The target was a type III secretion system SseB-like protein from Actinomycetes: MEDLRRFVLDRLAEDEARAGRDELPLLDEAERRGTLAVLRADEGGLLLVPGPAEAQDGQPPVPFAEKAALLREEVVTGADDSTLLLLARAYETDHGWQEEWRTNSPQP

The starting design was a 93-residue minibinder: SEEERRAGPITITRREGPGGKRPSLSIEVDVSGMTEEDVDEVVDRVVEIVKREGKLRIIILEAHSESKAPVMRLLVRKLIRKLREYRAELAAQ

Co-folded model of the target and the binder:
Amino acid sequence: MEDLRRFVLDRLAEDEARAGRDELPLLDEAERRGTLAVLRADEGGLLLVPGPAEAQDGQPPVPFAEKAALLREEVVTGADDSTLLLLARAYETDHGWQEEWRTNSPQP
Amino acid sequence: SEEERRAGPITITRREGPGGKRPSLSIEVDVSGMTEEDVDEVVDRVVEIVKREGKLRIIILEAHSESKAPVMRLLVRKLIRKLREYRAELAAQ
Repeated sequence: MEDLRRFVLDRLAEDEARAGRDELPLLDEAERRGTLAVLRADEGGLLLVPGPAEAQDGQPPVPFAEKAALLREEVVTGADDSTLLLLARAYETDHGWQEEWRTNSPQP
Repeated sequence: SEEERRAGPITITRREGPGGKRPSLSIEVDVSGMTEEDVDEVVDRVVEIVKREGKLRIIILEAHSESKAPVMRLLVRKLIRKLREYRAELAAQ
């Protein structure tokens, strides 16, 4: 699964570059599709869940820069396979994505 | 460091944050065979774990099923609601 960790890190780095060019990050696009959601959990904490989340009344979306930094740190510090597989779903259209990662993830 | 615990359908992996602060939790829930009654119990257990850990960096929730069960959506919705309630309680203190 080290190939998976590297894939996710590379995809997050590319999304950061997209944001720097004022382009929509693929992570944000995946949230719009309902593939996954990144939400606030507590003071400064995040909640990463599969599938769409209900609208958050009175709360703004988590800015991409903030969630990217926290997710990158989590991936680097040893996120387990389930976390990596969930994140990889945001990038399953990438040429580097591997079909074997599909069988370990829930399908939409 | 990393610590894993299992309690029924719930598997929890705790990882230390940078400098030993604000750990992360990975919570995997096997929703195969769950009823709606089981969801409330699982949500309550997850919320209690989150309360005991204090300030967390990130919580990752995964659910596994042989099919896409409505239970997964119910679990996520209830968990988000309970965590928002908890956050509101903390802000009121």

The site centred on a target strand running through Leu46, Leu47, Leu48 and Val49, which paired through its backbone with binder residues 57 to 61. The binder's second helix lay against target Leu39, Val49 and Pro50, while its sheet faced an acidic, polar patch that included target Glu73, Glu74, Asp80, Ser82 and Thr83. All structures and binding effects described here were computed and would need to be confirmed by experiment.

The first variant combined R15A and I58P in the binder. Arg15 had formed a salt bridge with target Glu74, and Ile58 had rested against the same residue. Against the target, the pair made for a far worse predicted binder, with no reliable bound arrangement. Proline may have distorted the pairing strand, although the loss of the arginine could also have mattered.

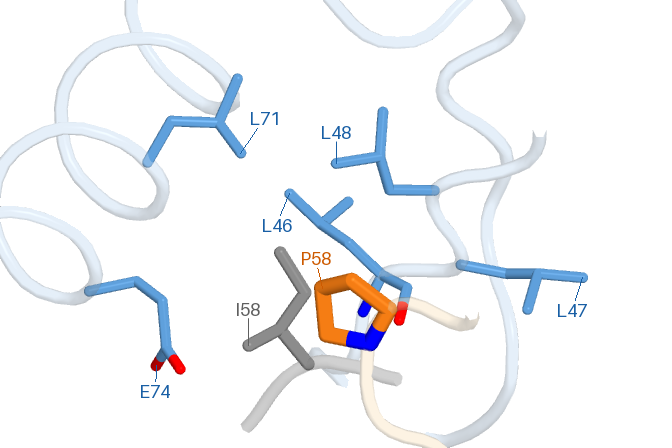
I58P is overlaid on the earlier pose near target Leu46, Leu48 and Glu74, with the old side chain gray, the new one orange and target residues blue. Each close-up shows one of several predicted models, with close polar atoms joined by dashes; the discussion ignores those that don't recur across predictions.

R57N and I60K replaced binder Arg57, which had contacted target Leu70 and Glu74, and Ile60, which had touched target Leu48, Glu74 and Thr83. With these mutations, predicted binding went up sharply, and the variant became the running best. Asn57 kept only the backbone bond to target Leu46, whereas Lys60 formed a salt bridge with target Asp80 and hydrogen bonds with Ser82 and Thr83. An amine plausibly suited this polar patch better than a hydrocarbon.

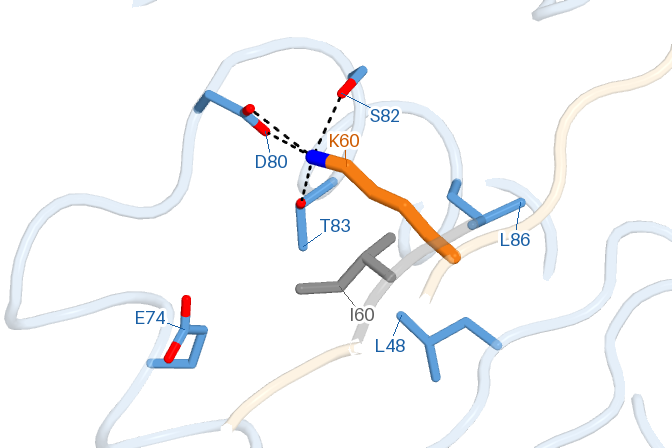
I60K is shown among target Leu48, Glu74, Asp80, Ser82 and Thr83.

N57R and I58R altered binder Asn57, bonded through its backbone to target Leu46, and Ile58, which lay against target Leu48 and Glu74. The pair was expected to leave the complex about as strong as before and was not kept. Arg57 paired with target Glu73, and Arg58 with target Glu74 and Asp80, but binder Arg15 and Lys60 lost their salt bridges. The new charges seemed to compete for acids that already had partners.

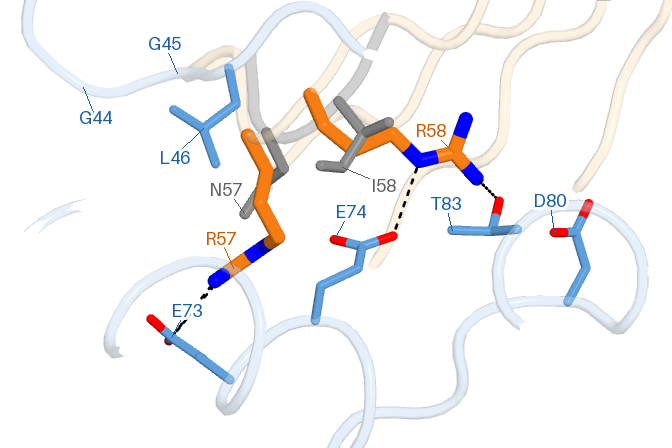
N57R and I58R are shown with target Leu46, Glu73, Glu74 and Asp80.

R15I, S24P and K60A came together. Binder Arg15 had paired with target Glu74, which Ser24 only grazed, and Lys60 had engaged target Asp80, Ser82 and Thr83. Owing to these mutations, the modelled interaction was severely undermined, and no dependable complex emerged. Lost positive charges and a proline within a strand were both plausible causes.

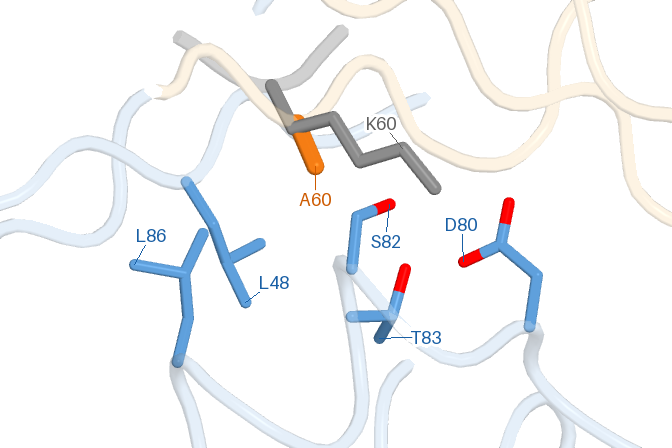
K60A is shown beside target Asp80, Ser82 and Thr83.

N57R was then made alone, where the asparagine offered only its backbone bond to target Leu46. Modelled with the target, this variant was seemingly a stronger binder and became the running best. Arg57 formed salt bridges with target Glu73 and Glu74. Since only I60K now differed from the start, the earlier gain could be assigned to that lysine. The comparison also suggested that I58R had cancelled the benefit of Arg57.

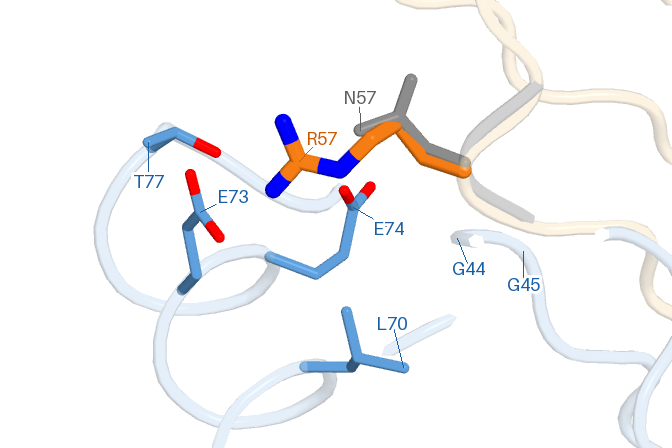
N57R is shown near target Leu70, Glu73 and Glu74.

R77Y changed an arginine in the binder's second helix that only brushed target Gln56. It made for an essentially unchanged predicted binder and was not retained. The tyrosine settled against Gln56, a contact that apparently added little.

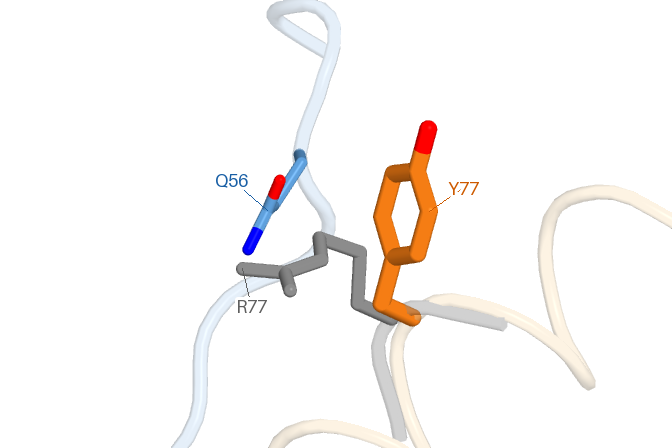
R77Y is shown next to target Gln56.

R57E, I59M and L83E replaced the binder arginine paired with target Glu73 and Glu74, the isoleucine against target Leu47, and the leucine against target Ala41. Predicted binding went down steeply. The backbone pairing survived and Met59 still touched Leu47, but the salt bridges at position 57 disappeared. Repulsion was a likely contributor, since Glu57 faced the acidic patch and binder Glu83 lay against target Asp42.

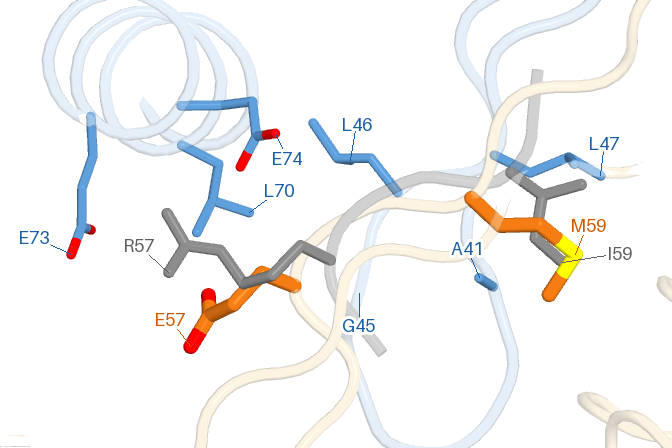
R57E and I59M are shown with target Leu47, Glu73 and Glu74.

P18N, I59W and H64T altered two binder loops and the pairing strand. Pro18 had no lasting contact, Ile59 rested on target Leu47, and His64 skimmed target Asn104 and Ser105. The combination was expected to weaken the complex greatly, and the binder could not be placed with confidence. Tryptophan may have been too bulky beside the paired strands, but its effect was not isolated.

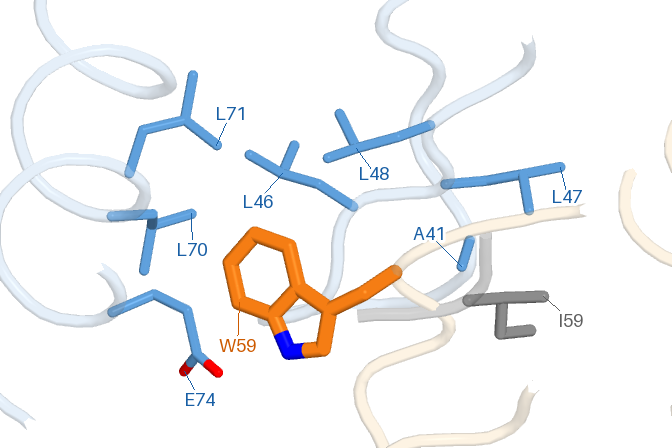
I59W is shown near target Ala41, Leu46, Leu47 and Leu48.

R15E, R57V and I58R replaced binder Arg15, lightly touching target Thr77 and Gly78; Arg57, paired with target Glu73 and Glu74; and Ile58, against target Leu48 and Glu74. With these mutations, the computed interaction was badly undermined, leaving no trustworthy pose. Removing one arginine and reversing the charge of another probably suited the acidic surface poorly.

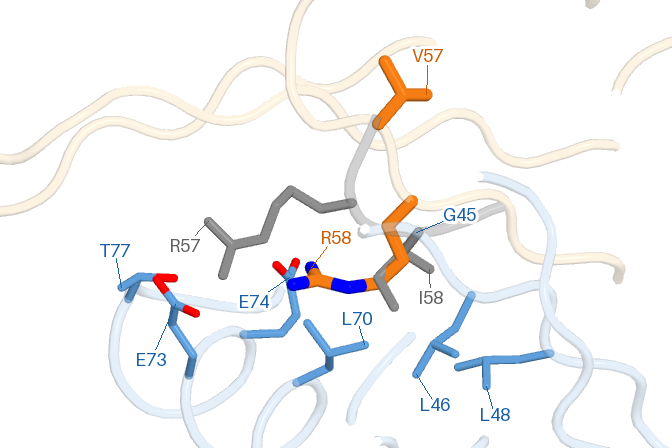
R57V and I58R are overlaid on the earlier pose near target Leu48, Glu73 and Glu74.

R15S alone shortened the binder side chain that grazed target Thr77 and Gly78. In the modelled complex, the variant was seemingly a weaker binder. Ser15 made no persistent contact. So faint a lost contact hardly explained the decline, though the arginine may also have attracted the acidic patch from a distance.

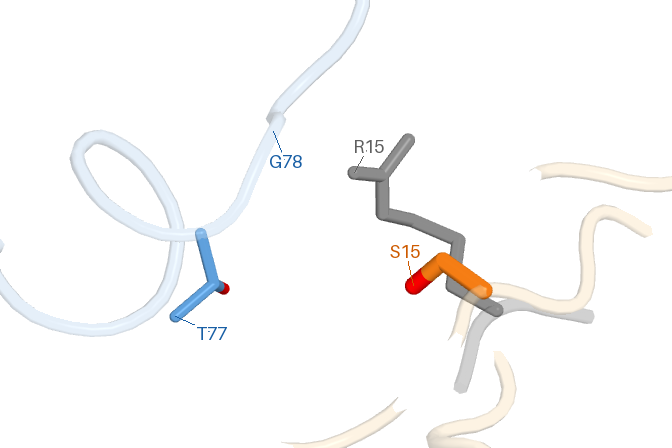
R15S is shown beside target Thr77 and Gly78.

A63V enlarged a binder loop residue just beyond the pairing strand, where alanine had scarcely reached target Asn104. It made for a far worse predicted binder. Val63 held no stable contact, and although some contacts appeared elsewhere, binder Arg57 and Lys60 lost their salt bridges to target Glu73 and Asp80, respectively. The branched side chain may have shifted how the binder sat.

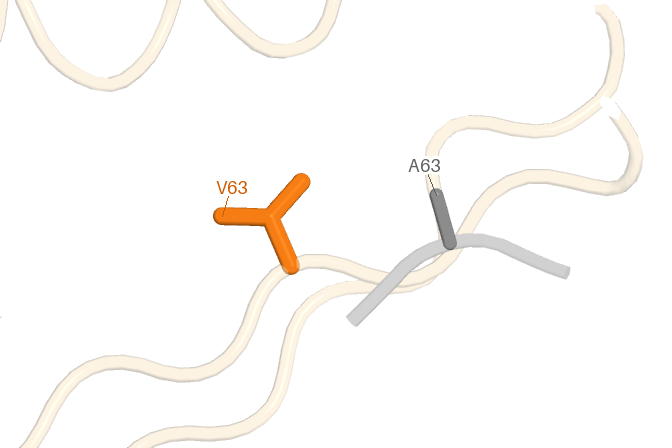
A63V is shown with the old binder laid onto the new pose and no target residue close enough to draw.

R57I, L83M and R87K changed binder Arg57, paired with target Glu73 and Glu74, and two helix residues. Leu83 had touched target Ala41, while Arg87 had bonded to that residue's backbone and leaned on target Asp42. Predicted binding fell markedly, and no convincing complex formed. Losing the Arg57 salt bridges probably contributed, but the asparagine at that position had cost less, so isoleucine itself or the helix mutations may have added to the damage.

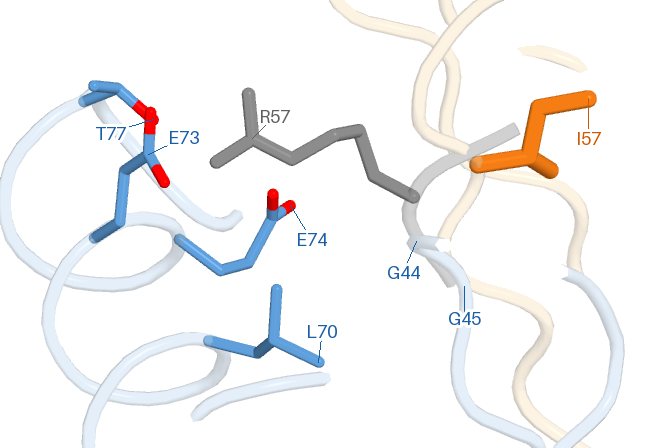
R57I is overlaid on the earlier pose near target Leu70, Glu73 and Glu74.

I58Y and R87K replaced binder Ile58, against target Leu48 and Glu74, and Arg87, beside target Ala41 and Asp42. The pair was expected to weaken the complex substantially. Tyr58 touched target Leu46 and hydrogen-bonded to Glu74, while Lys87 lost the bond to the Ala41 backbone. Either crowding by the ring or the missing guanidinium group could have been responsible.

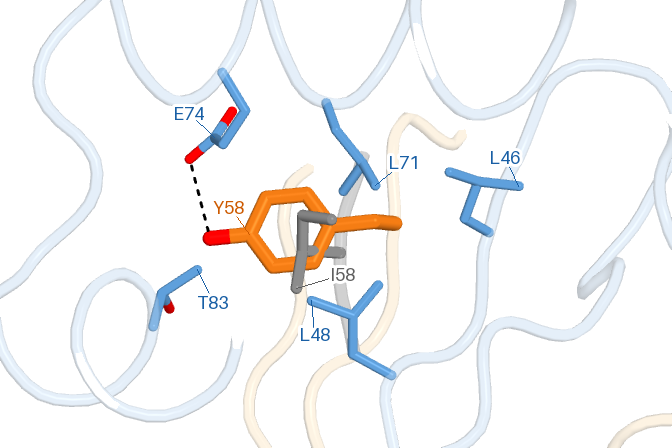
I58Y is shown among target Leu46, Leu48 and Glu74.

E28V, E62F and E66P removed three binder glutamates. Glu28 had hydrogen-bonded to target Ser82 while sitting near the like charge of Asp80, and the others had no steady partner. Owing to these mutations, the predicted interaction was reinforced, and the variant became the running best. Phe62 lay against target Ser82, Thr83 and Pro106, Pro66 met target Gln107, and Val28 grazed target Asp80. Reduced repulsion and added packing probably helped, though their shares could not be separated.

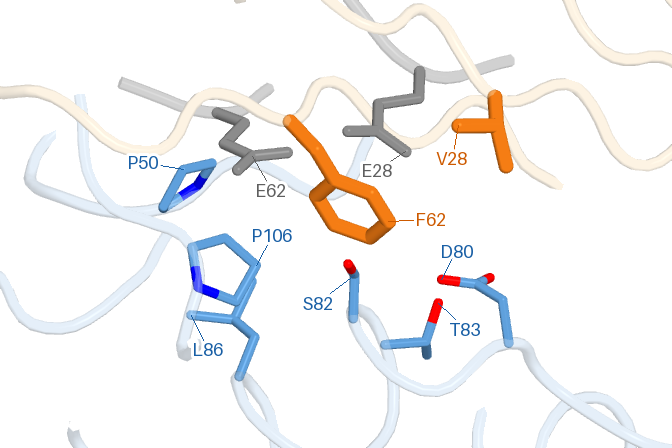
E62F and E28V are shown with target Asp80, Ser82, Thr83 and Pro106.

E2L, S26K and F62V followed. Binder Glu2 had brushed target Thr77, Ser26 had hydrogen-bonded to target Glu74, and Phe62 had covered target Ser82, Thr83 and Pro106. Modelled in complex, the variant was seemingly a weaker binder. Lys26 gained a salt bridge with Glu74 as binder Lys60 lost its own to that residue, and neither Leu2 nor Val62 kept a steady contact. Valine was probably too short to replace the ring, and the lysines may have competed.

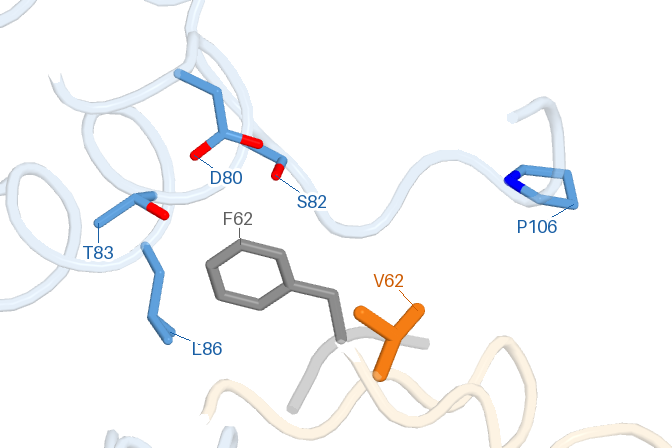
F62V is shown near target Ser82, Thr83 and Pro106.

L61W and A63E changed binder Leu61, which lay against target Leu47 and Val49 and paired with the Leu48 backbone, and Ala63, now backbone-bonded to target Gln107. Together they made for a far worse predicted binder. Trp61 retained only the Leu47 contact, and Glu63 touched target Pro50 instead of Gln107. The larger side chains likely pried this end of the strand away.

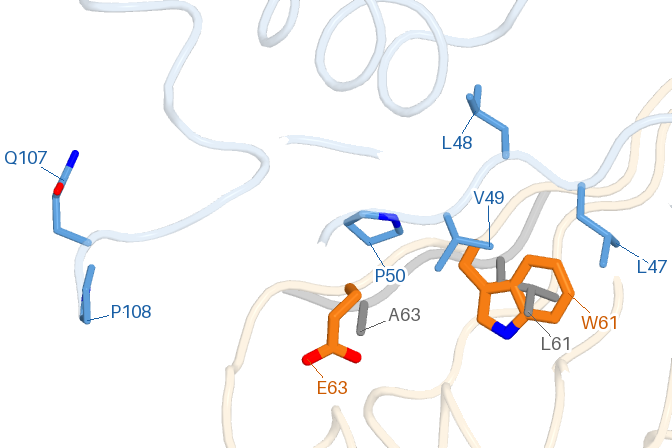
L61W and A63E are shown with target Leu47, Val49, Pro50 and Gln107.

The best design overall carried E28V, I60K, E62F and E66P and was predicted to bind far better than the start: SEEERRAGPITITRREGPGGKRPSLSIVVDVSGMTEEDVDEVVDRVVEIVKREGKLRIIKLFAHSPSKAPVMRLLVRKLIRKLREYRAELAAQ

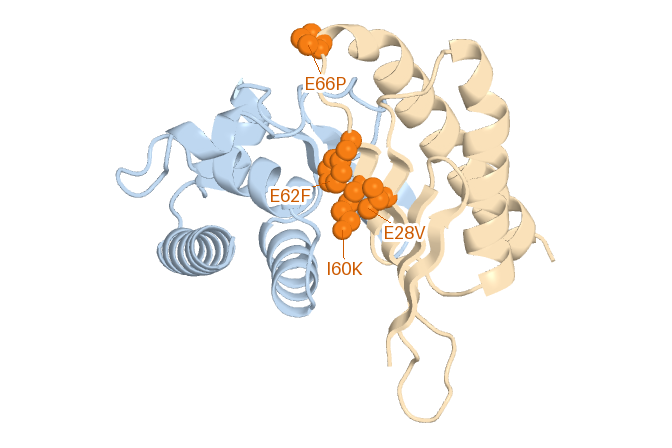
The whole final complex is shown with the target pale blue, the binder pale orange and the side chains that differ from the start as orange spheres.

The predictions favored a binder whose residues 57 to 61 paired with the target backbone at Leu46 and Leu48, with aliphatic Ile58, Ile59 and Leu61 covering that strand's hydrophobic side chains. They favored well-placed positive charge, most clearly binder Lys60 toward target Asp80 and Glu74, then Arg57 toward target Glu73 and Arg15 near target Thr77. A small residue suited binder position 63, and Val28, Phe62 and Pro66 were preferred as a group to glutamates. The binder's second helix completed the modelled interface, with hydrophobic Met72, Val76, Ile80 and Leu83 against the target's strands and Arg87 beside target Asp42.

The predictions disfavored variants with prolines within the binder's strands, acids facing target acids, or bulkier residues at positions 58, 59, 61 and 63, although most of that evidence came from combined mutations. Extra positive charges brought no evident benefit where they competed for target acids that were already paired.